User: The target is a DUF177 domain-containing protein.

Target sequence: MNYNVSQLLKEPTGSEREFDIDEGGFGDPEYTVDYASGSVTMVRTHHGVWVQGQLTVRVAQDCSRCLTDFSQILELELDEEYFPEVDVRTGRRELPPDDWEGLYIGADHMLDLGEATRQSALAVLPLKPLCKPDCVGICDRCGVDQNHSTCDCYAMEIDPRWAALQSLIIEPGT

Starting binder sequence: GLVDRKMFEKQLNIIKKMDPKTALRVLRKMRRVLKKKIAEEDSEEYQEVLKMIEEMMEKYEKEIAQQ

Predicted starting complex, target first:
């Protein structure tokens, strides 16, 4: 997910490049994007290159209810500006504005779309990922995955008054 | 009450290994995403997570200013 932008950097402000994205795994071992697809537009700006796009990505997650590994699908909107650390024409090192919060293009004039995608994917992760919307989860008493099996840990709820007595008497039939 | 934060703690552990400027960028994005979710359906959990994100952002802003 690296793009040579040396020619775009030499073009006037407003010049564009469009890319279809269909890429396999990239990122760090601790956080990998397994797949990314969609489209991006790269626009020459006053400062550098602006990337706008829409990507569908897949990342490995654990379901918050049943703990099963699954492929989390995320929809990303990329809106990132990149500053060229080296002027493409002169080869001189350039400094961004003092308040620059964007990304950077290295001296090789390669734009790293993969890192931007990984950062955006990390930022949009749900706090409680679910393998499916109707996941029932694991039983909190026996640990069985209730999506695929059943258990009788809650087949008959014990009246709270009976629960207080269980330590003193034989438990009533459930 | 207390919420299972396993996914959020995993996100934070990844972020803590980034350089401060990159970490701050990701935290700003997380804050924006969470604020949109709060506008749709607020919760005590979301407010707790928002506070943690903002505290971490302040920490990184100070580190960047000190260089």
């Amino acid at each position: 997910m690296n793009y040579n932008v040396s020619q775009l950097l030499k073009e006037p402000t407003g010049s564009e490049r469009e890319f279809d994205i269909d890429e396999g795994g990239f990122g760090d071992p601790e956080y990998t994007v397994d797949y990314a697809s969609g489209s991006v537009t790269m626009v020459r700006t006053h400062h550098g290159v602006w990337v706008q796009g829409q990507l569908t990505v897949r990342v490995a997650q654990d379901c918050s209810r049943c703990l099963t590994d699954f492929s989390q699908i995320l929809e990303l909107e990329l809106d990132e500006e990149y500053f060229p650390e080296v002027d493409v024409r002169t080869g001189r090192r350039e400094l961004p504005p003092d308040d620059w919060e964007g990304l950077y293009i290295g001296a090789d004039h390669m734009l790293d779309l993969g890192e931007a995608t990984r950062q955006s994917a990390l930022a949009v992760l749900p706090l409680k990922p679910l393998c499916k919307p109707d996941c029932v989860g694991i039983c909190d008493r026996c640990g069985v995955d209730q999506n695929h099996s059943t258990c009788d840990c809650y087949a008959m709820e014990i009246d709270p008054r009976w629960a207080a007595l269980q330590s003193l008497i034989i438990e009533p039939g459930t | 009450g207390l919420v299972d934060r396993k996914m959020f703690e995993k996100q934070l552990n990844i972020i803590k290994k980034m350089d401060p400027k990159t970490a701050l960028r990701v935290l700003r994005k997380m804050r924006r995403v969470l604020k949109k979710k709060i506008a749709e359906e607020d919760s005590e959990e979301y407010q707790e997570v928002l506070k943690m994100i903002e505290e971490m952002m302040e920490k990184y802003e100070k580190e960047i200013a000190q260089q």

Advisor: All structures and outcomes discussed here are computed predictions, plausible but not verified by experiment.

User: The first trial mutates binder Lys6 to Arg, Ile14 to Leu and Arg28 to Lys. Lys6 has no steady partner, Ile14 rests on target Tyr31 and Leu122, and Arg28 forms a salt bridge with target Glu101. What happens?

Advisor: This is predicted to improve binding, and the variant becomes the parent sequence. Arg6 pairs with target Asp62, Leu14 adds target Glu30 to the earlier contacts, and Lys28 keeps the salt bridge. The binder's N-terminus also engages target Ser64, Leu127 and Lys128. Any of these gains may contribute.

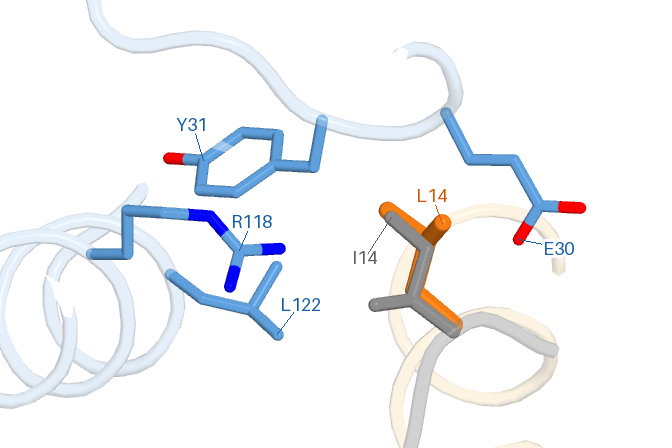
Ile14 to Leu, with the old side chain gray, the new one orange, and target Glu30, Tyr31, Arg118 and Leu122 blue. In every panel, a dashed line is a polar contact in that particular model; only those that persist from model to model count as bonds in the text.

User: What about Leu14 to Ala, Lys17 to Asn and Val26 to Ala? On the target, Leu14 touches Glu30, Tyr31 and Leu122, Lys17 pairs with Glu30, and Val26 meets Gln119 and Ala123.

Advisor: That is a far poorer predicted binder. Ala14 reaches only target Leu122, Asn17 grazes Glu30, Ala26 has no steady partner, and the binder shifts. The smaller side chains probably leave too little packing.

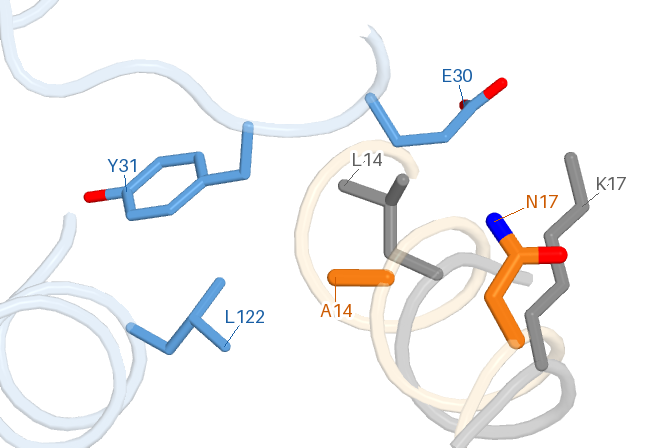
Leu14 to Ala and Lys17 to Asn beside target Glu30, Tyr31 and Leu122.

User: And Lys17 to Leu, Arg25 to Lys and Val33 to Ile? Lys17 pairs with target Glu30, and Val33 touches target Val124. Arg25 pairs with target Glu80, lies against Leu103 and hydrogen-bonds to Gln119.

Advisor: Predicted binding is essentially unchanged, so the parent sequence stays. Leu17 still touches target Glu30, Ile33 still meets Val124, and Lys25 keeps only the Glu80 salt bridge, while binder Lys29 loses its own bridge to that residue. Positive charge may be what matters most at position 25.

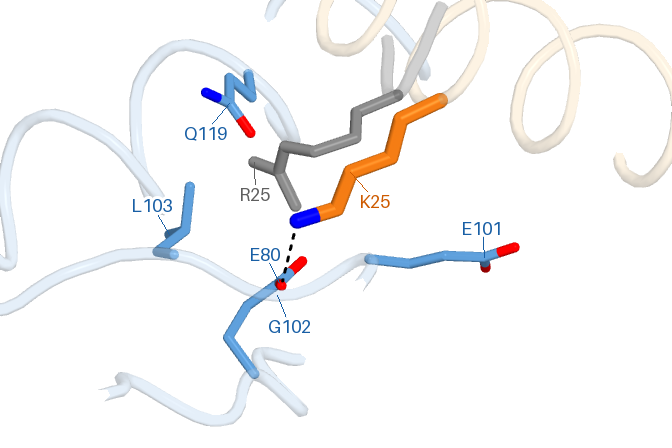
Arg25 to Lys near target Glu80, Leu103 and Gln119.

User: How do Arg6 to Ile, Phe8 to Gln and Thr22 to Ile fare? The old residues contact target Asp62, Leu127 and Gln119, respectively.

Advisor: They are predicted to impair binding severely. In a shifted pose, Ile6 lies against target Leu127 and Lys128, Gln8 hydrogen-bonds to the Asp62 backbone, and Ile22 stays on Gln119. Losing both a salt bridge and the aromatic cover over Leu127 may unseat the binder's first helix.

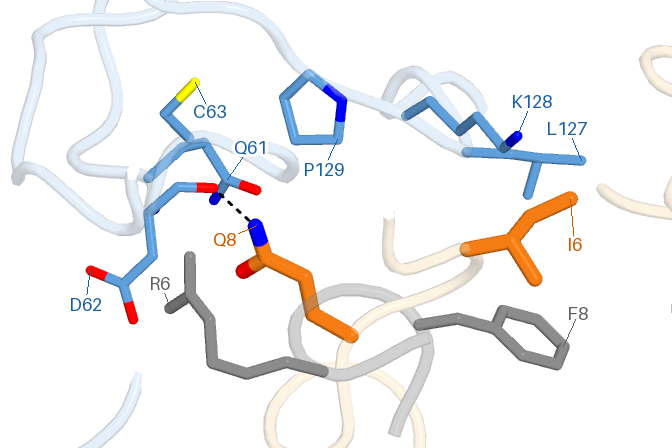
Arg6 to Ile and Phe8 to Gln near target Asp62, Leu127 and Lys128, with the old binder overlaid on the new pose.

User: Consider Val3 to Met, Arg6 to Phe and Lys17 to His. Val3 touches target Leu127, while Arg6 and Lys17 pair with target Asp62 and Glu30.

Advisor: The result is a much poorer predicted binder. The pose changes, Phe6 settles on target Leu127 and Lys128, Met3 only brushes Ser64 and Arg65, and His17 hardly reaches Glu30. Like isoleucine, phenylalanine at position 6 may draw the helix into a less favorable placement.

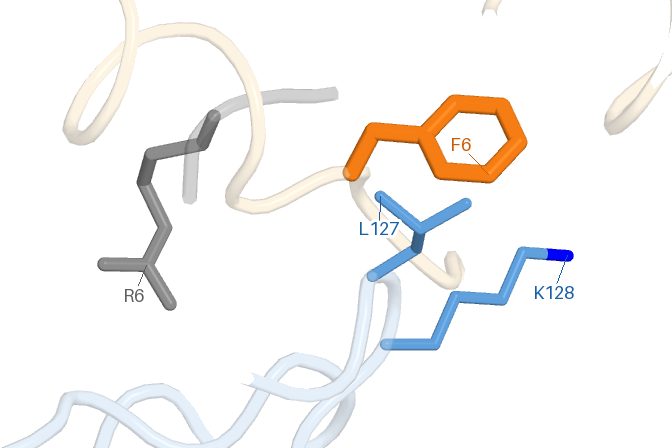
Arg6 to Phe beside target Leu127 and Lys128, with the old binder overlaid on the new pose.

User: What of Asp4 to Glu, Met18 to Ile and Val33 to Phe? Asp4 hydrogen-bonds to target Ser64, touches Lys128 and bonds backbone to backbone with Leu127. Met18 grazes target Leu122, and Val33 meets Val124.

Advisor: These are predicted to diminish binding sharply. Glu4 keeps only target Lys128, Ile18 has no steady contact, and Phe33 remains on Val124. Glutamate's extra carbon may spoil the fit of the binder's N-terminal loop, though this trial does not isolate it.

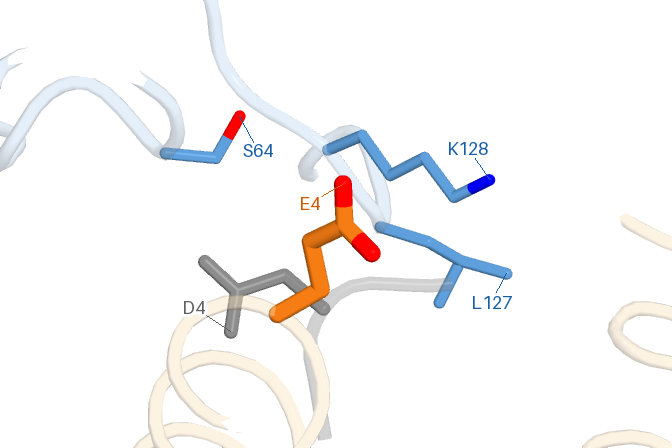
Asp4 to Glu beside target Ser64, Leu127 and Lys128.

User: Suppose Asp4 to Glu comes with Leu2 to Phe and Lys10 to Gly? Asp4 has those same partners, Leu2 skims target Leu127 and Lys128, and Lys10 pairs with target Asp62.

Advisor: This set is predicted to impair binding. The binder moves, with Phe2 on target Arg65 and Gly137 and Glu4 paired with Lys128. Both binder positions 6 and 10 lose their salt bridges to target Asp62, and glycine may also loosen the helix.

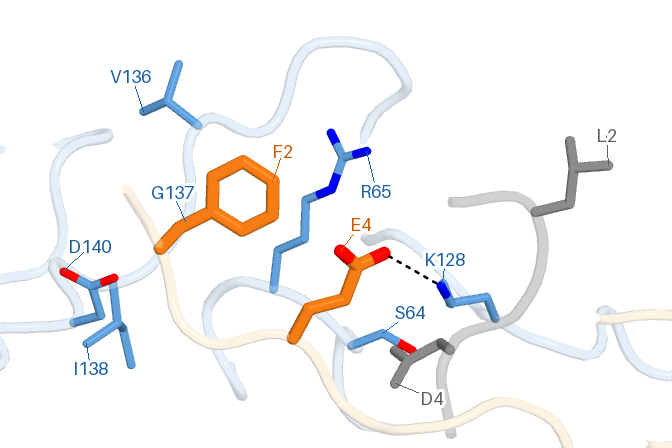
Asp4 to Glu and Leu2 to Phe near target Ser64, Arg65, Lys128 and Gly137, with the old binder overlaid on the new pose.

User: What follows from Arg6 to Glu, Met7 to Pro and Val26 to Glu? On the target, Arg6 pairs with Asp62, Met7 touches Pro129, and Val26 meets Gln119 and Ala123.

Advisor: It is a far poorer predicted binder. It cannot be placed reliably, so its contacts are unknown. Proline may disrupt the first helix, Glu6 may repel target Asp62, and Glu26 puts charge where a nonpolar side chain fits.

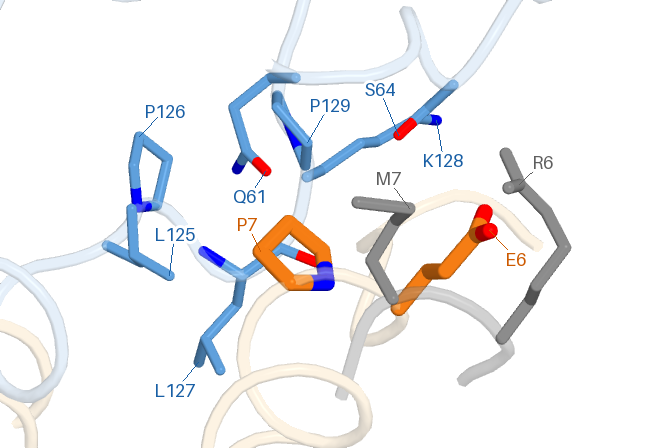
Met7 to Pro and Arg6 to Glu near target Leu127 and Pro129, with the variant overlaid on the earlier pose.

User: And Val26 to Ile, Lys28 to Gln and Lys29 to Leu? Val26 touches target Gln119 and Ala123, Lys28 pairs with target Glu101, and Lys29 pairs with target Glu80 while touching Ala123.

Advisor: Together they are predicted to diminish binding greatly. Ile26 meets target Gln119 and Leu122, and Leu29 keeps Ala123, but both salt bridges disappear and the binder's N-terminal contacts rearrange. Removing two positive charges facing an acidic patch is a plausible cause.

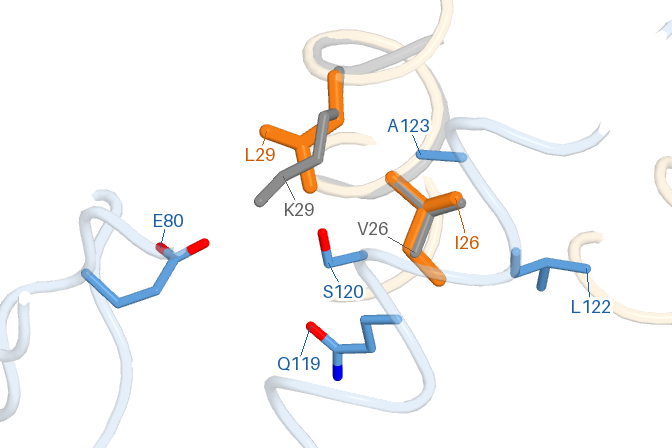
Val26 to Ile and Lys29 to Leu near target Glu80, Gln119, Leu122 and Ala123.

User: How about Met7 to Ala, Leu34 to Ala and Lys37 to Arg? Met7 touches target Pro129, Leu34 grazes target Leu127, and Lys37 has no steady partner.

Advisor: These mutations are predicted to boost binding and are carried into the parent sequence. Ala7 still touches target Pro129, Ala34 makes no steady contact, and Arg37 hydrogen-bonds to the target's Leu125 backbone while lying against Leu127. Arginine's reach may give the second helix another anchor, although the alanines could also contribute.

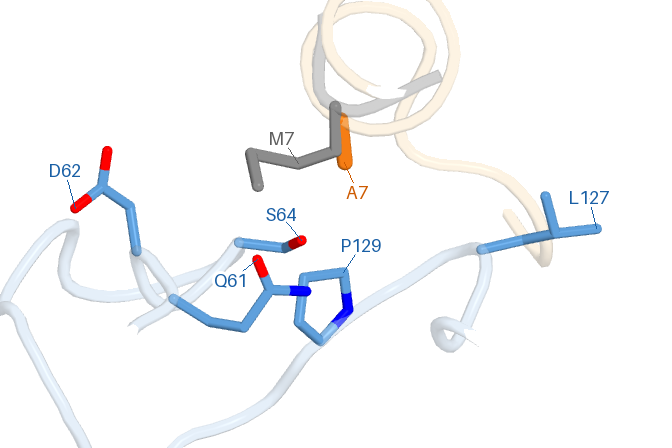
Met7 to Ala near target Gln61, Leu127 and Pro129.

User: What do Ile15 to Val, Thr22 to Ser and Tyr46 to His do? Ile15 and Thr22 skim target Leu122 and Gln119, respectively, and Tyr46 rests on target Leu127.

Advisor: Predicted binding holds about level, and the parent sequence is kept. Binder Val15 and Val26 settle against target Leu122, Ser22 still skims Gln119, and His46 only brushes Leu127. Small gains and losses may cancel.

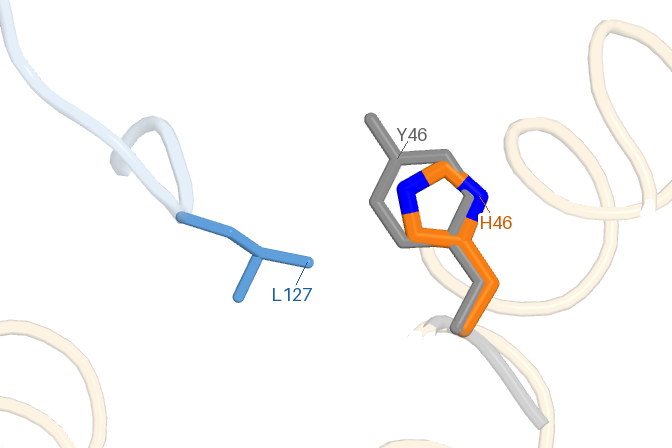
Tyr46 to His beside target Leu127.

User: Take Gly1 to Trp, Leu14 to Trp and Arg25 to Ile. Gly1's backbone hydrogen-bonds to target Lys128, Leu14 touches target Glu30, Tyr31 and Leu122, and Arg25 contacts target Glu80 and Leu103.

Advisor: This trial is predicted to impair binding heavily. Trp14 keeps its neighbors and adds a hydrogen bond to the target's Glu30 backbone, but Trp1 has no steady contact and Ile25 retains only Leu103. The lost salt bridge and N-terminal contacts probably outweigh the gain.

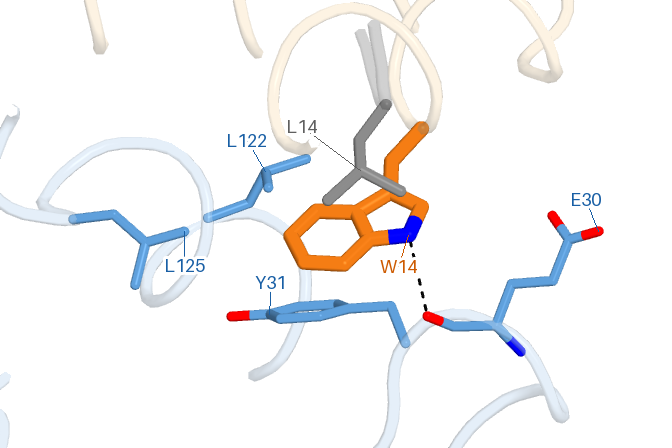
Leu14 to Trp among target Glu30, Tyr31, Leu122 and Leu125.

User: And Arg6 to Lys, Arg25 to Met and Val49 to Leu? On the target, Arg6 now just grazes Leu67, Arg25 contacts Glu80 and Leu103, and Val49 touches Leu127.

Advisor: They give a much poorer predicted binder. Lys6 and Leu49 only brush target Asp62 and Leu127, respectively, and the binder loses N-terminal contacts. Met25 keeps target Leu103 but cannot pair with Glu80, suggesting that length does not replace charge.

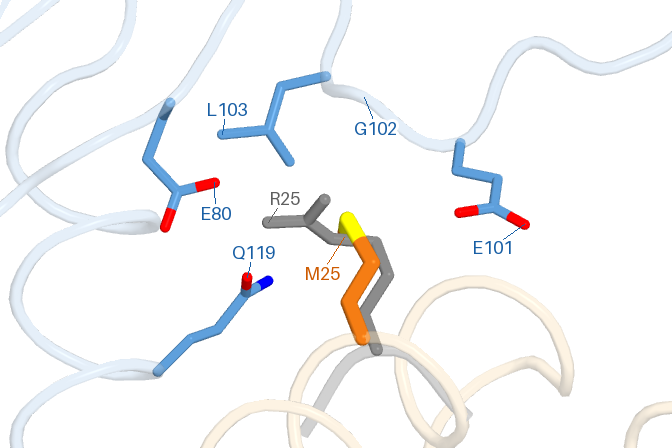
Arg25 to Met near target Glu80 and Leu103.

User: What about Met18 to Trp, Arg25 to Asn and Val49 to Thr? Met18 skims target Arg118 and Leu122, Arg25 contacts target Glu80 and Leu103, and Val49 touches target Leu127.

Advisor: The combination is predicted to diminish binding steeply. Trp18 gains packing with target Gln119 and Leu122, Thr49 stays on Leu127, and Asn25 hydrogen-bonds to the Glu101 backbone. These apparently cannot offset losing the Glu80 salt bridge and several of the binder's N-terminal contacts.

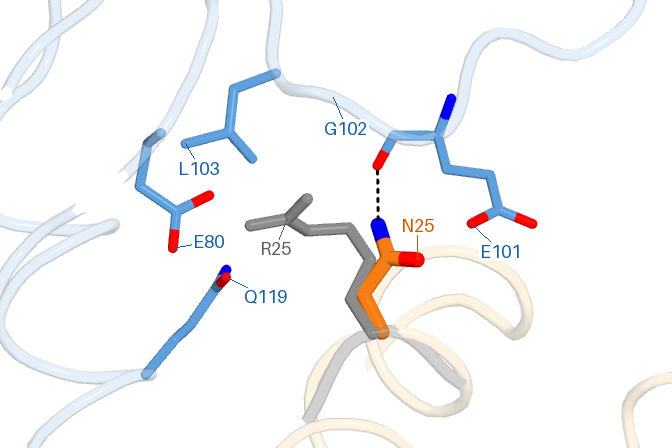
Arg25 to Asn near target Glu80, Glu101 and Leu103.

User: How do Gln11 to Ser, Arg25 to Phe and Lys29 to Arg fare? Gln11 hydrogen-bonds to the target's Leu122 backbone and touches Leu125, while Arg25 and Lys29 both pair with target Glu80.

Advisor: The variant is a far poorer predicted binder. Ser11 touches target Leu122 without the hydrogen bond, and Phe25 lies against Glu80, Leu103 and Gln119. Arg29 keeps its salt bridge, which seems insufficient given the losses at binder positions 11 and 25 and the N-terminus.

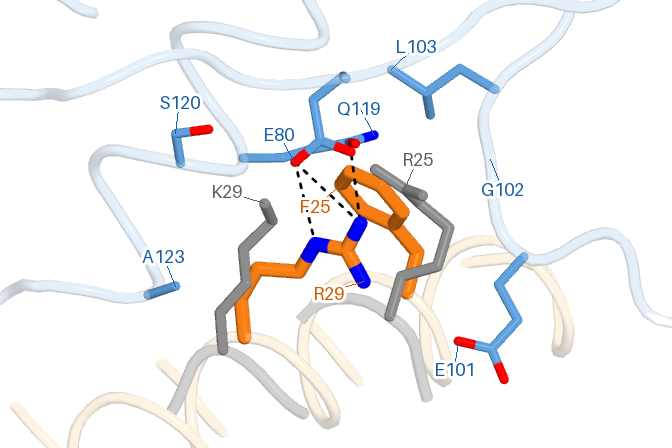
Arg25 to Phe and Lys29 to Arg near target Glu80, Leu103, Gln119 and Ala123.

User: And Ala7 to Gly, Gln11 to Ile and Arg25 to Val? On the target, Ala7 touches Pro129, Gln11 engages Leu122 and Leu125, and Arg25 contacts Glu80 and Leu103.

Advisor: These are predicted to impair binding greatly. Gly7 and Val25 make only glancing contacts, Ile11 keeps target Leu125 but loses the hydrogen bond, and the binder's N-terminal contacts slip. Lost polar anchors and a more flexible helix could both be responsible.

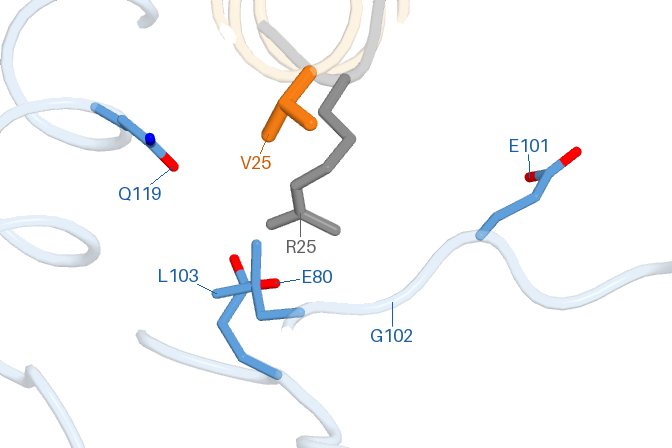
Arg25 to Val near target Glu80, Leu103 and Gln119.

User: Which design is best overall?

Advisor: It is the parent sequence carrying Lys6 to Arg, Met7 to Ala, Ile14 to Leu, Arg28 to Lys, Leu34 to Ala and Lys37 to Arg. It is a far better predicted binder than the start, with a confidently modelled interface.

Final sequence: GLVDRRAFEKQLNLIKKMDPKTALRVLKKMRRVAKKRIAEEDSEEYQEVLKMIEEMMEKYEKEIAQQ

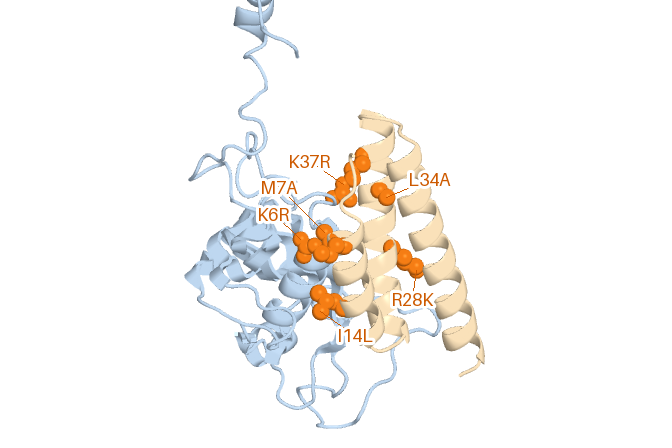
The final complex, with the target pale blue, the binder pale orange and side chains that differ from the start as orange spheres.

User: What does this target want from a binder?

Advisor: Mutations come in groups here, so individual roles are inferred. The predictions favor positive side chains at binder positions 25, 28 and 29, facing target Glu80 and Glu101. Lysine appears tolerated at 25, whereas every variant with a neutral residue there is a far poorer predicted binder.

They also favor nonpolar packing: binder Leu14 against target Tyr31 and Leu122, binder Val26, Met30 and Val33 along target Ala123 and Val124, and binder Val3, Phe8 and Val49 around target Leu127. Alanine suffices at position 7. Binder Gln11 and Arg37 supply hydrogen bonds to the target backbone, Lys10 pairs with target Asp62, and Gly1 and Asp4 tie the N-terminus to target Lys128 and Ser64.

The predictions argue against shrinking positions 14 and 26 together, placing large hydrophobic residues at 6, lengthening Asp4, or putting proline or glycine in the first helix.